# Nanobody variants against a CYTH domain-containing protein

The target is a CYTH domain-containing protein from Bacteroidota.

Target sequence: MEVNDLKSYLKLEIIWRDEHMFELKVTASNKRFSGTTEVYDTSESLYNFAQKLIGFPKDDKQLMYELGKQNGYAFCSLKFYCIDGFGKIGVHIILEDNVNTEFRNEEKSKVKFEIIVEPAAIDNFQKNLLDLSNKQKGIALLYGNDNRLIN

Starting nanobody, numbered sequentially rather than by an antibody scheme: AVQLQASGGGFVQPGGSLRLSCAASGFVNLLTAMGWFRQAPGKEREFVSAIYLDLGFTYYADSVKGRFTISRDNSKNTVYLQMNSLRAEDTATYYCAAVLKPRGNAVEDYDYWGQGTQVTVSS

This is the structural model for those sequences.
């Protein structure tokens, strides 16, 4: 599945697995900055995250999904929250990629930005995440409008 | 850089037990897994056991399942290999290894290696 580079997006793809866990490639873009990292997760953890997104933000005001280790090999932090009373949802994304950077701090990479999504995009994303967790392969993709609210 | 210091080897009779330790130092936050390999004279280095440091999953070679147990301390920068019911064929130099991004447990999958510690099982 190829992404539309003209939109903000968040993509999770299972790229490796074994009997216990899988590796997720996480790619995100707000159209001006983009980042990629790879983190490990389990089917149970991904399933629980997807379940929490069902009907979001109906019962929860914010959700967080974090994998890896901050300042470790890799890190992924996704925080979902309501921005305003009109249903816009912010997704604050932090990705770190620090593999093979032990000799030079300058080689460490980090992105930190927000994308803004509609509730319908969240509904599609959670269905894709459920599918991803059950099949232990594939892609879940969340498209956004922009990285800023409308003027 | 990551440095690995293995210890705990020795001489033991068949049926005996030993506990190996491996301490990682340096950029330990970059590690995702640590494990043990062994090499007997005239043989290739072979996988023994590994543990994923954050998630805690453990892996064992078939030849040691049920006899060896890998574990980690709370800091997750030291791993232990408890070796019970030792046999003559367990005689080898045991090497601690660590990796940043594991995709398997072959020798070529591990990035950092410690000095070996000798385990000798003989009457």

All structures and effects on binding are computed rather than measured, and reflect how a structure prediction model judges each interface.

## T to A at position 32

The binder's T32, in CDR1, rests against target Y73. Shortening it to alanine is predicted to leave the stability of the complex about the same, so the starting sequence remains the working design. A32 still reaches Y73, which suggests that this contact needs neither the hydroxyl nor the branch of threonine.

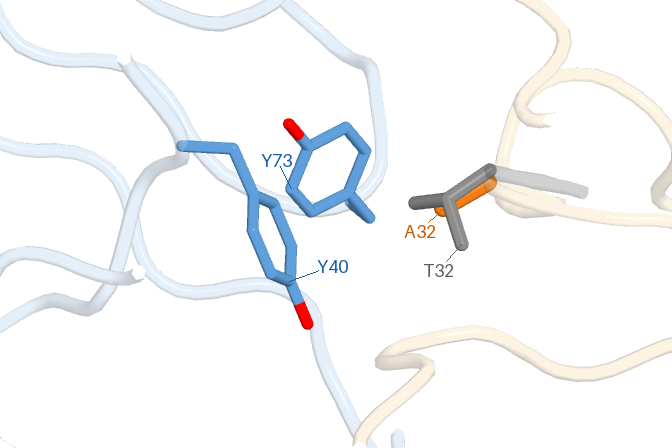
T to A at position 32 beside target Y40 and Y73, with the old side chain gray, the new one orange and target residues blue. Throughout, dashed lines are the polar contacts of just the one model drawn; the text counts only contacts that most of the models share.

## K to R at position 101

In CDR3, K101 forms salt bridges with target E23 and E38 and lies against the latter. Arginine is predicted to stabilize the complex, and this candidate becomes the working design.

R101 keeps the packing and salt bridge with E38, pairs with target D97 in place of E23, and adds a hydrogen bond to the E38 backbone. Its broad guanidinium group can donate hydrogen bonds over a wider span than lysine's amine. Since the charge is unchanged, the gain probably comes from fit.

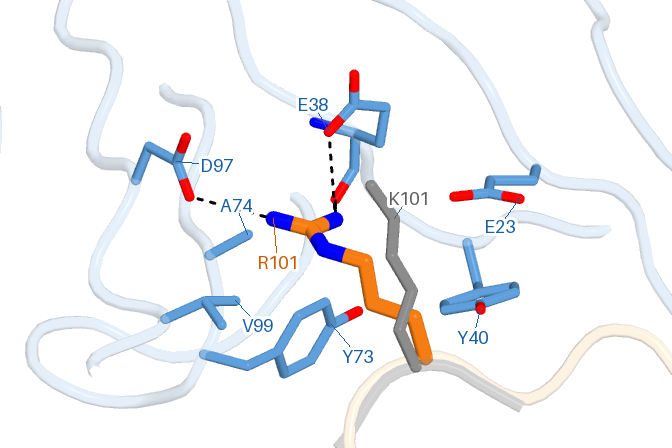
K to R at position 101, with target residues including E23, E38 and D97.

## L to Y at position 100

L100 of CDR3 only grazes target Y73 and V99. Tyrosine is predicted to be neutral, and leucine stays. The ring settles against V99, but this modest nonpolar contact apparently adds little.

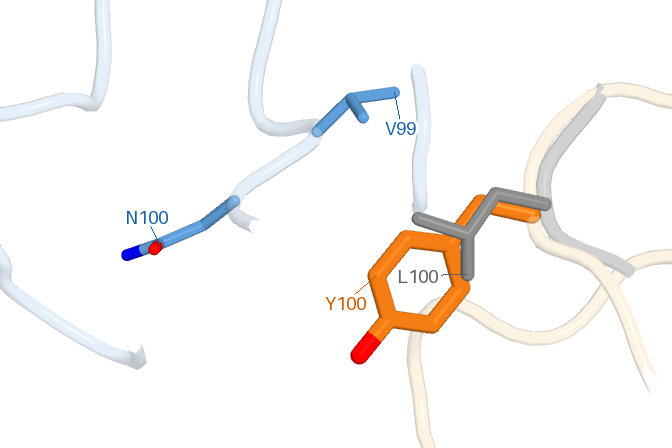
L to Y at position 100, near target V99 and N100.

## D to G at position 54

D54, in CDR2, makes only marginal contact with target K69 in the working design. Removing its side chain has no appreciable effect on predicted stability, and the mutation is set aside. G54 has no consistent partner, and the binder's R101 loses its salt bridge with target E38. The aspartate seems to contribute little.

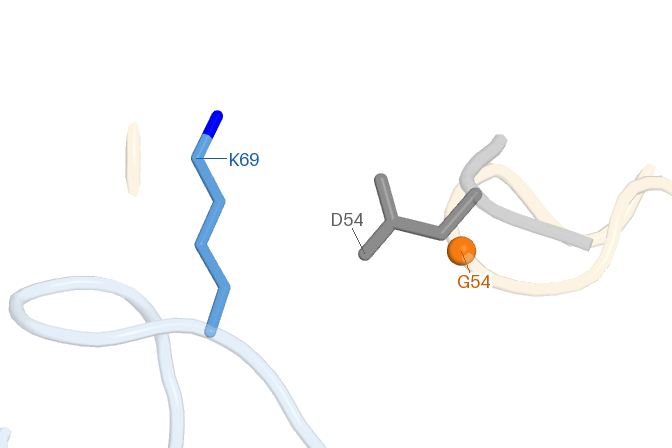
D to G at position 54, with target K69.

## R to E at position 101

This mutation reverses the charge of R101, which pairs with target E38 and D97 and bonds to the E38 backbone. The complex is predicted to be about as stable as before, and arginine is retained.

E101 lies against target E23 and Y73 and hydrogen-bonds to Y73, but sits near the like charges of E23 and E38. The binder's L30 and T32 also lose their respective contacts with target N98 and Y73. The contacts do not readily explain this tolerance, though it implies that a positive charge is not essential here.

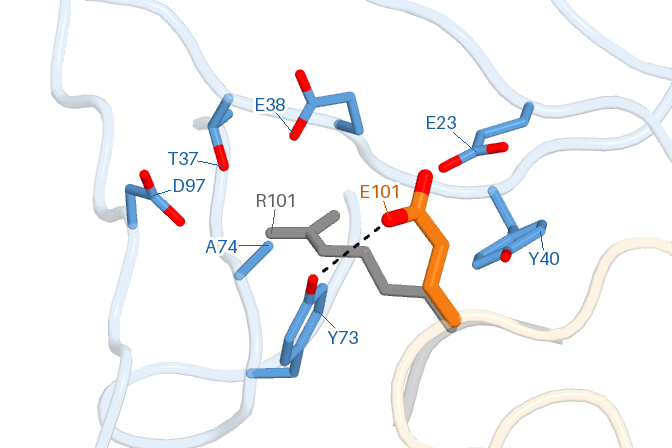
R to E at position 101, with target residues including E23, E38 and Y73.

## Y to R at position 59

Y59 of CDR2 hydrogen-bonds to target D18 and leans on D18 and H20. Arginine is predicted neither to stabilize nor to destabilize the complex, so tyrosine stays.

R59 forms a salt bridge with D18 and still touches H20. Elsewhere, binder L55, P102 and Y112 gain contacts with target Y40, M21 and E102, respectively, while L30 leaves target N98 and R101 loses its salt bridge with E38. These exchanges may roughly cancel.

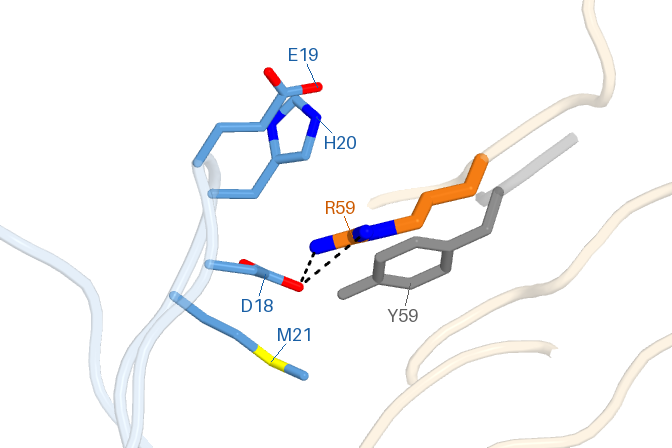
Y to R at position 59, beside target D18, E19, H20 and M21.

## R to W at position 101

Tryptophan replaces the arginine that bonds with target E38 and D97. Predicted stability holds level, and the working design keeps R101. W101 gives up the salt bridges and backbone hydrogen bond but spreads across target E23, E38, Y40, Y73 and V99. Broad packing by the indole plausibly makes up for the lost polar interactions.

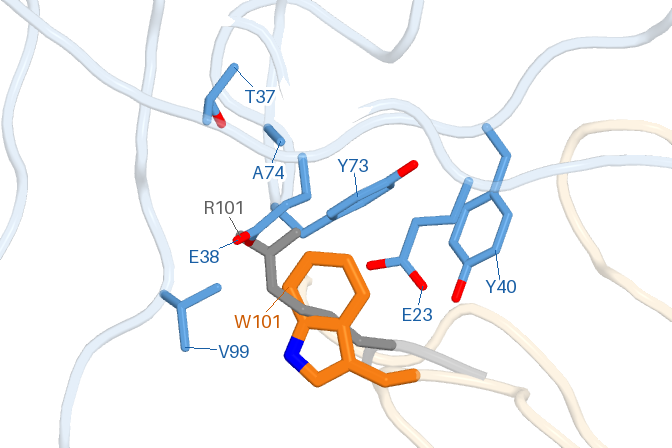
R to W at position 101, with target residues including E23, E38, Y40, Y73 and V99.

## L to I at position 30

L30, in CDR1, sits against target G72 and N98. Its isomer makes little difference to predicted stability and is not adopted. I30 merely brushes target Y73, V99 and N100, so leucine's particular contacts appear dispensable.

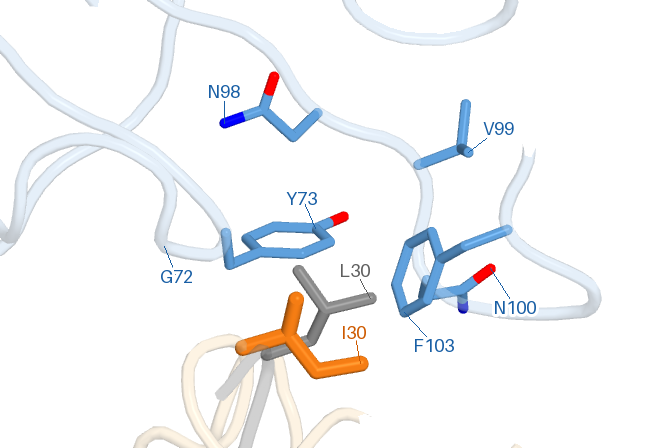
L to I at position 30, with target residues including G72, Y73, N98 and V99.

## N to Q at position 29

The binder's N29 hydrogen-bonds to the backbone of target N71. Lengthening it to glutamine is predicted to be neutral, and asparagine remains. Q29 loses the bond and only skims target N71, G72 and Y73. The bond may be worth little because water can satisfy the same groups.

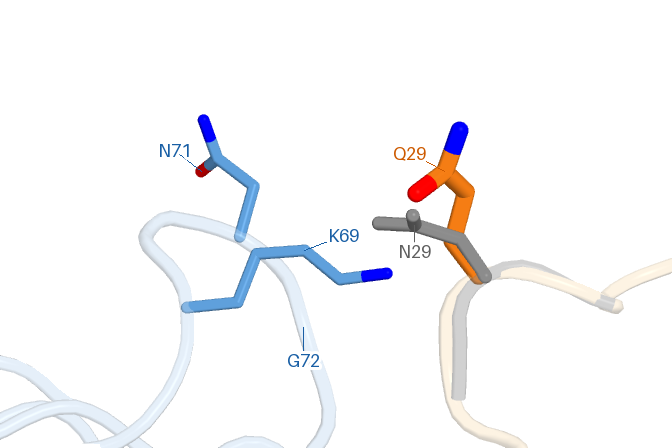
N to Q at position 29, near target K69, N71 and G72.

## R to M at position 103

R103 of CDR3 lies against target W16, makes a backbone hydrogen bond with it, and forms a salt bridge with target E23. Methionine is predicted to destabilize the complex greatly, and the candidate is rejected.

M103 keeps none of these interactions and scarcely reaches target Y40. The neighboring binder residue, P102, also loses its backbone hydrogen bond to Y40. Methionine is long and flexible but cannot pair with a carboxylate, and the spread of the damage suggests that arginine holds this stretch of CDR3 in place.

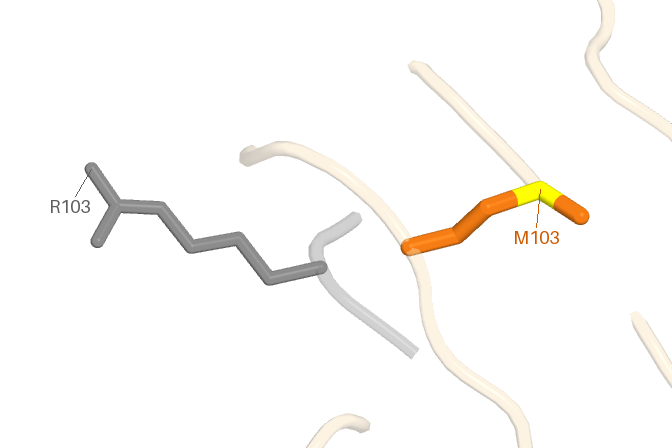
R to M at position 103, with the old binder overlaid on the new pose and no target residue near enough to draw.

## D to E at position 54

Glutamate extends the binder's D54, which lies just at the edge of contact with target K69. No clear change in stability is predicted, and aspartate stays. E54 does form a salt bridge with K69, while binder L30 and L100 gain contacts with target F103 and V99, respectively. An ion pair between flexible side chains may barely repay the cost of ordering them and shedding water.

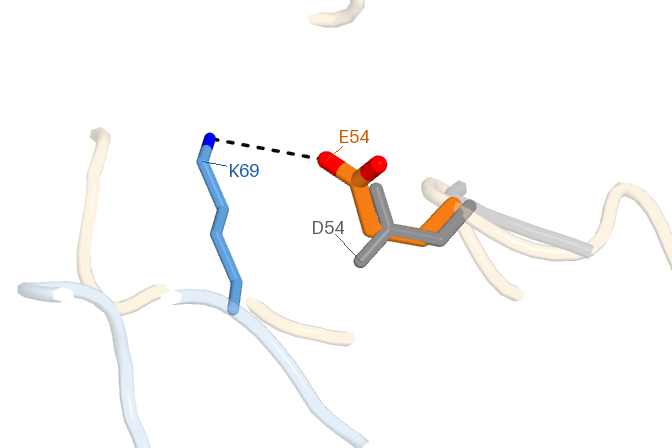
D to E at position 54, with target K69.

## Y to F at position 52

Y52, in CDR2, contacts target M21. Removing its hydroxyl is predicted to stabilize the complex, and F52 joins R101 in the working design.

The ring now touches target Y40 as well as M21. Binder L100 also closes on target V99, while L30 parts from target N98. A wholly nonpolar ring probably suits the methionine and aromatic surface better, since it has no hydroxyl needing room or a partner.

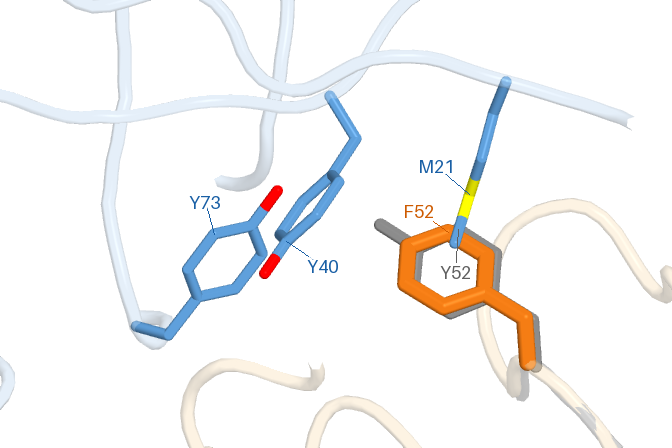
Y to F at position 52, beside target M21, Y40 and Y73.

## F to I at position 57

F57 of CDR2 covers target H20, M21 and T42. Isoleucine leaves predicted stability much as it is, and phenylalanine is kept.

I57 holds H20 and M21 but not T42. Binder T32 shifts from target Y73 to Y40, L55 gains Y40 and L100 gains Y73. Meanwhile, binder T58 loses a backbone hydrogen bond to H20, and Y59 loses contact with target E19. The new packing may offset these losses.

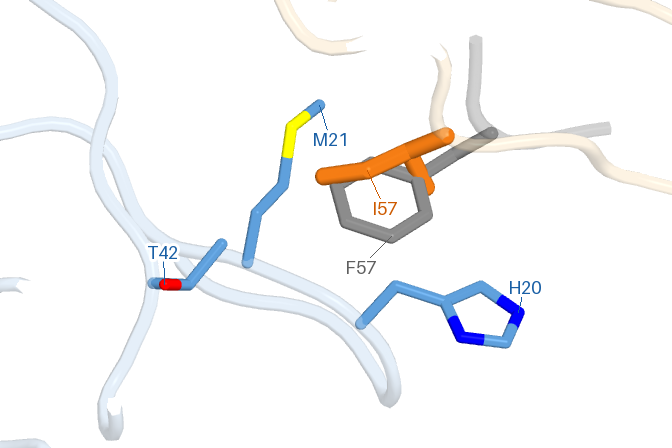
F to I at position 57, with target H20, M21 and T42.

## T to I at position 32

Isoleucine puts a larger, nonpolar side chain where T32 meets target Y73. The mutation is predicted to destabilize the complex and is discarded.

I32 touches both Y40 and Y73 of the target, but binder L100 leaves target V99 and R101 loses its hydrogen bond to the E38 backbone. Given that alanine is tolerated, the likely problem is extra bulk disturbing the placement of CDR3.

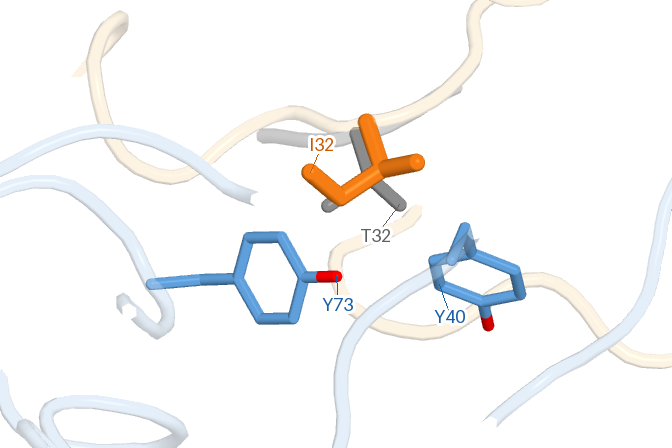
T to I at position 32, beside target Y40 and Y73.

## Y to F at position 112

Y112, in CDR3, makes glancing contact with target F103. The phenylalanine candidate is predicted to be about equally stable and is not carried forward. F112 rests more fully against F103, but this aromatic contact seems to count for little.

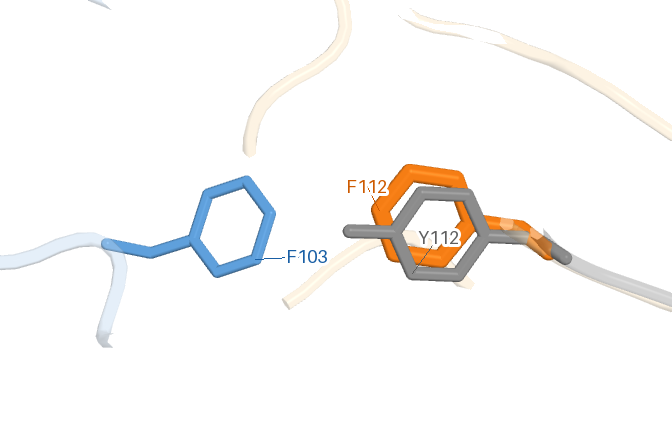
Y to F at position 112, with target F103.

## R to F at position 101

In the working design, R101 pairs with target E38 and D97, bonds to the E38 backbone, and lies against E38 and V99. Phenylalanine is predicted to destabilize the complex, so arginine stays.

F101 contacts target E38, Y73 and V99. It offers neither the hydrogen bonding of arginine or glutamate nor the breadth of tryptophan, which may explain the loss. The comparison is imperfect, because the glutamate and tryptophan candidates lack F52.

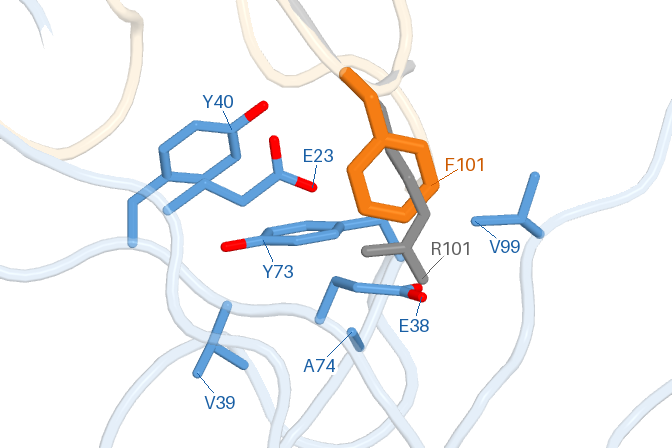
R to F at position 101, with target residues including E38, Y73 and V99.

## P to Y at position 102

P102 of CDR3 rests on target Y40 and makes a backbone hydrogen bond with it. Tyrosine is predicted to stabilize the complex and enters the working design.

Y102 preserves the backbone bond and lays its ring against target W16 and M21. Binder L30 regains target N98, while R101 loses its salt bridge with target D97. The gain probably comes from covering nonpolar surface beyond proline's reach.

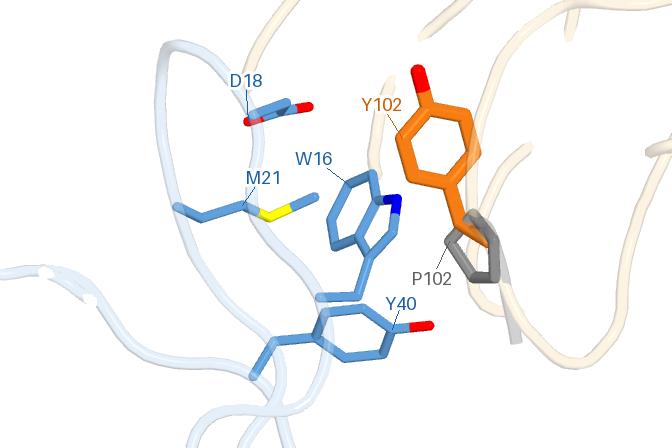
P to Y at position 102, among target W16, D18, M21 and Y40.

## F to Y at position 27

F27, in CDR1, lies against target F103. Adding a hydroxyl is predicted to have little effect on stability, and phenylalanine remains. Y27 keeps the packing and hydrogen-bonds to the F103 backbone, perhaps only replacing a bond otherwise made with water.

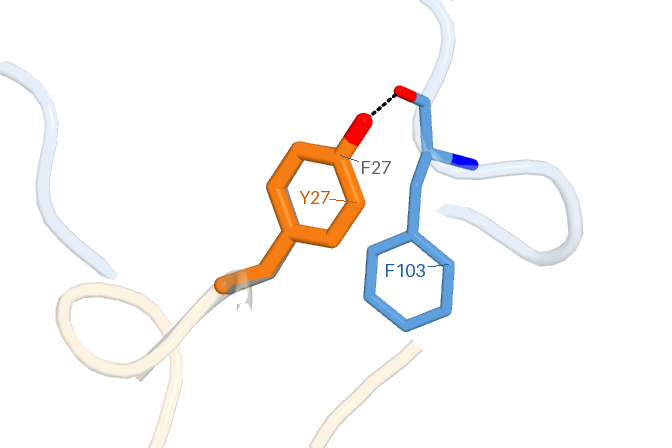
F to Y at position 27, with target F103.

## The final design and what the target wants

The best design combines K to R at position 101, Y to F at position 52 and P to Y at position 102. Together, these mutations are predicted to stabilize the complex greatly relative to the start, and the interface is modelled with confidence.

Final sequence: AVQLQASGGGFVQPGGSLRLSCAASGFVNLLTAMGWFRQAPGKEREFVSAIFLDLGFTYYADSVKGRFTISRDNSKNTVYLQMNSLRAEDTATYYCAAVLRYRGNAVEDYDYWGQGTQVTVSS

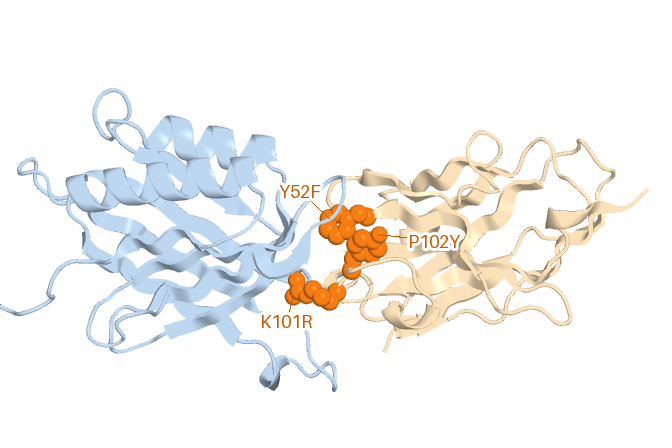
The whole final complex, with the target pale blue, the binder pale orange and the side chains that differ from the start as orange spheres.

The predictions favor an interface built on binder positions 101 to 103. At 103 they favor arginine, which lies on target W16 and pairs with E23. At 102 they favor tyrosine, whose ring covers target W16 and M21 while the backbone bond to Y40 persists. At 101 they prefer arginine to lysine, and in the final model it pairs with target E23 and E38, bonds to the E38 backbone and contacts Y40 and Y73. Glutamate and tryptophan do about as well there, so well-placed hydrogen bonds or broad packing seem to matter more than charge.

In CDR2, the predictions favor a nonpolar ring at position 52, against target M21 and Y40. Binder F57 and Y59 cover the target loop around D18 to M21, and tolerate isoleucine and arginine, respectively. In CDR1, position 32 is best kept small beside target Y73.

The changes to avoid are methionine at 103 above all, then phenylalanine at 101 and isoleucine at 32. The mutations tried at binder positions 27, 29, 30, 54, 100 and 112 leave predicted stability about the same, even when they add a hydrogen bond, a salt bridge or closer packing.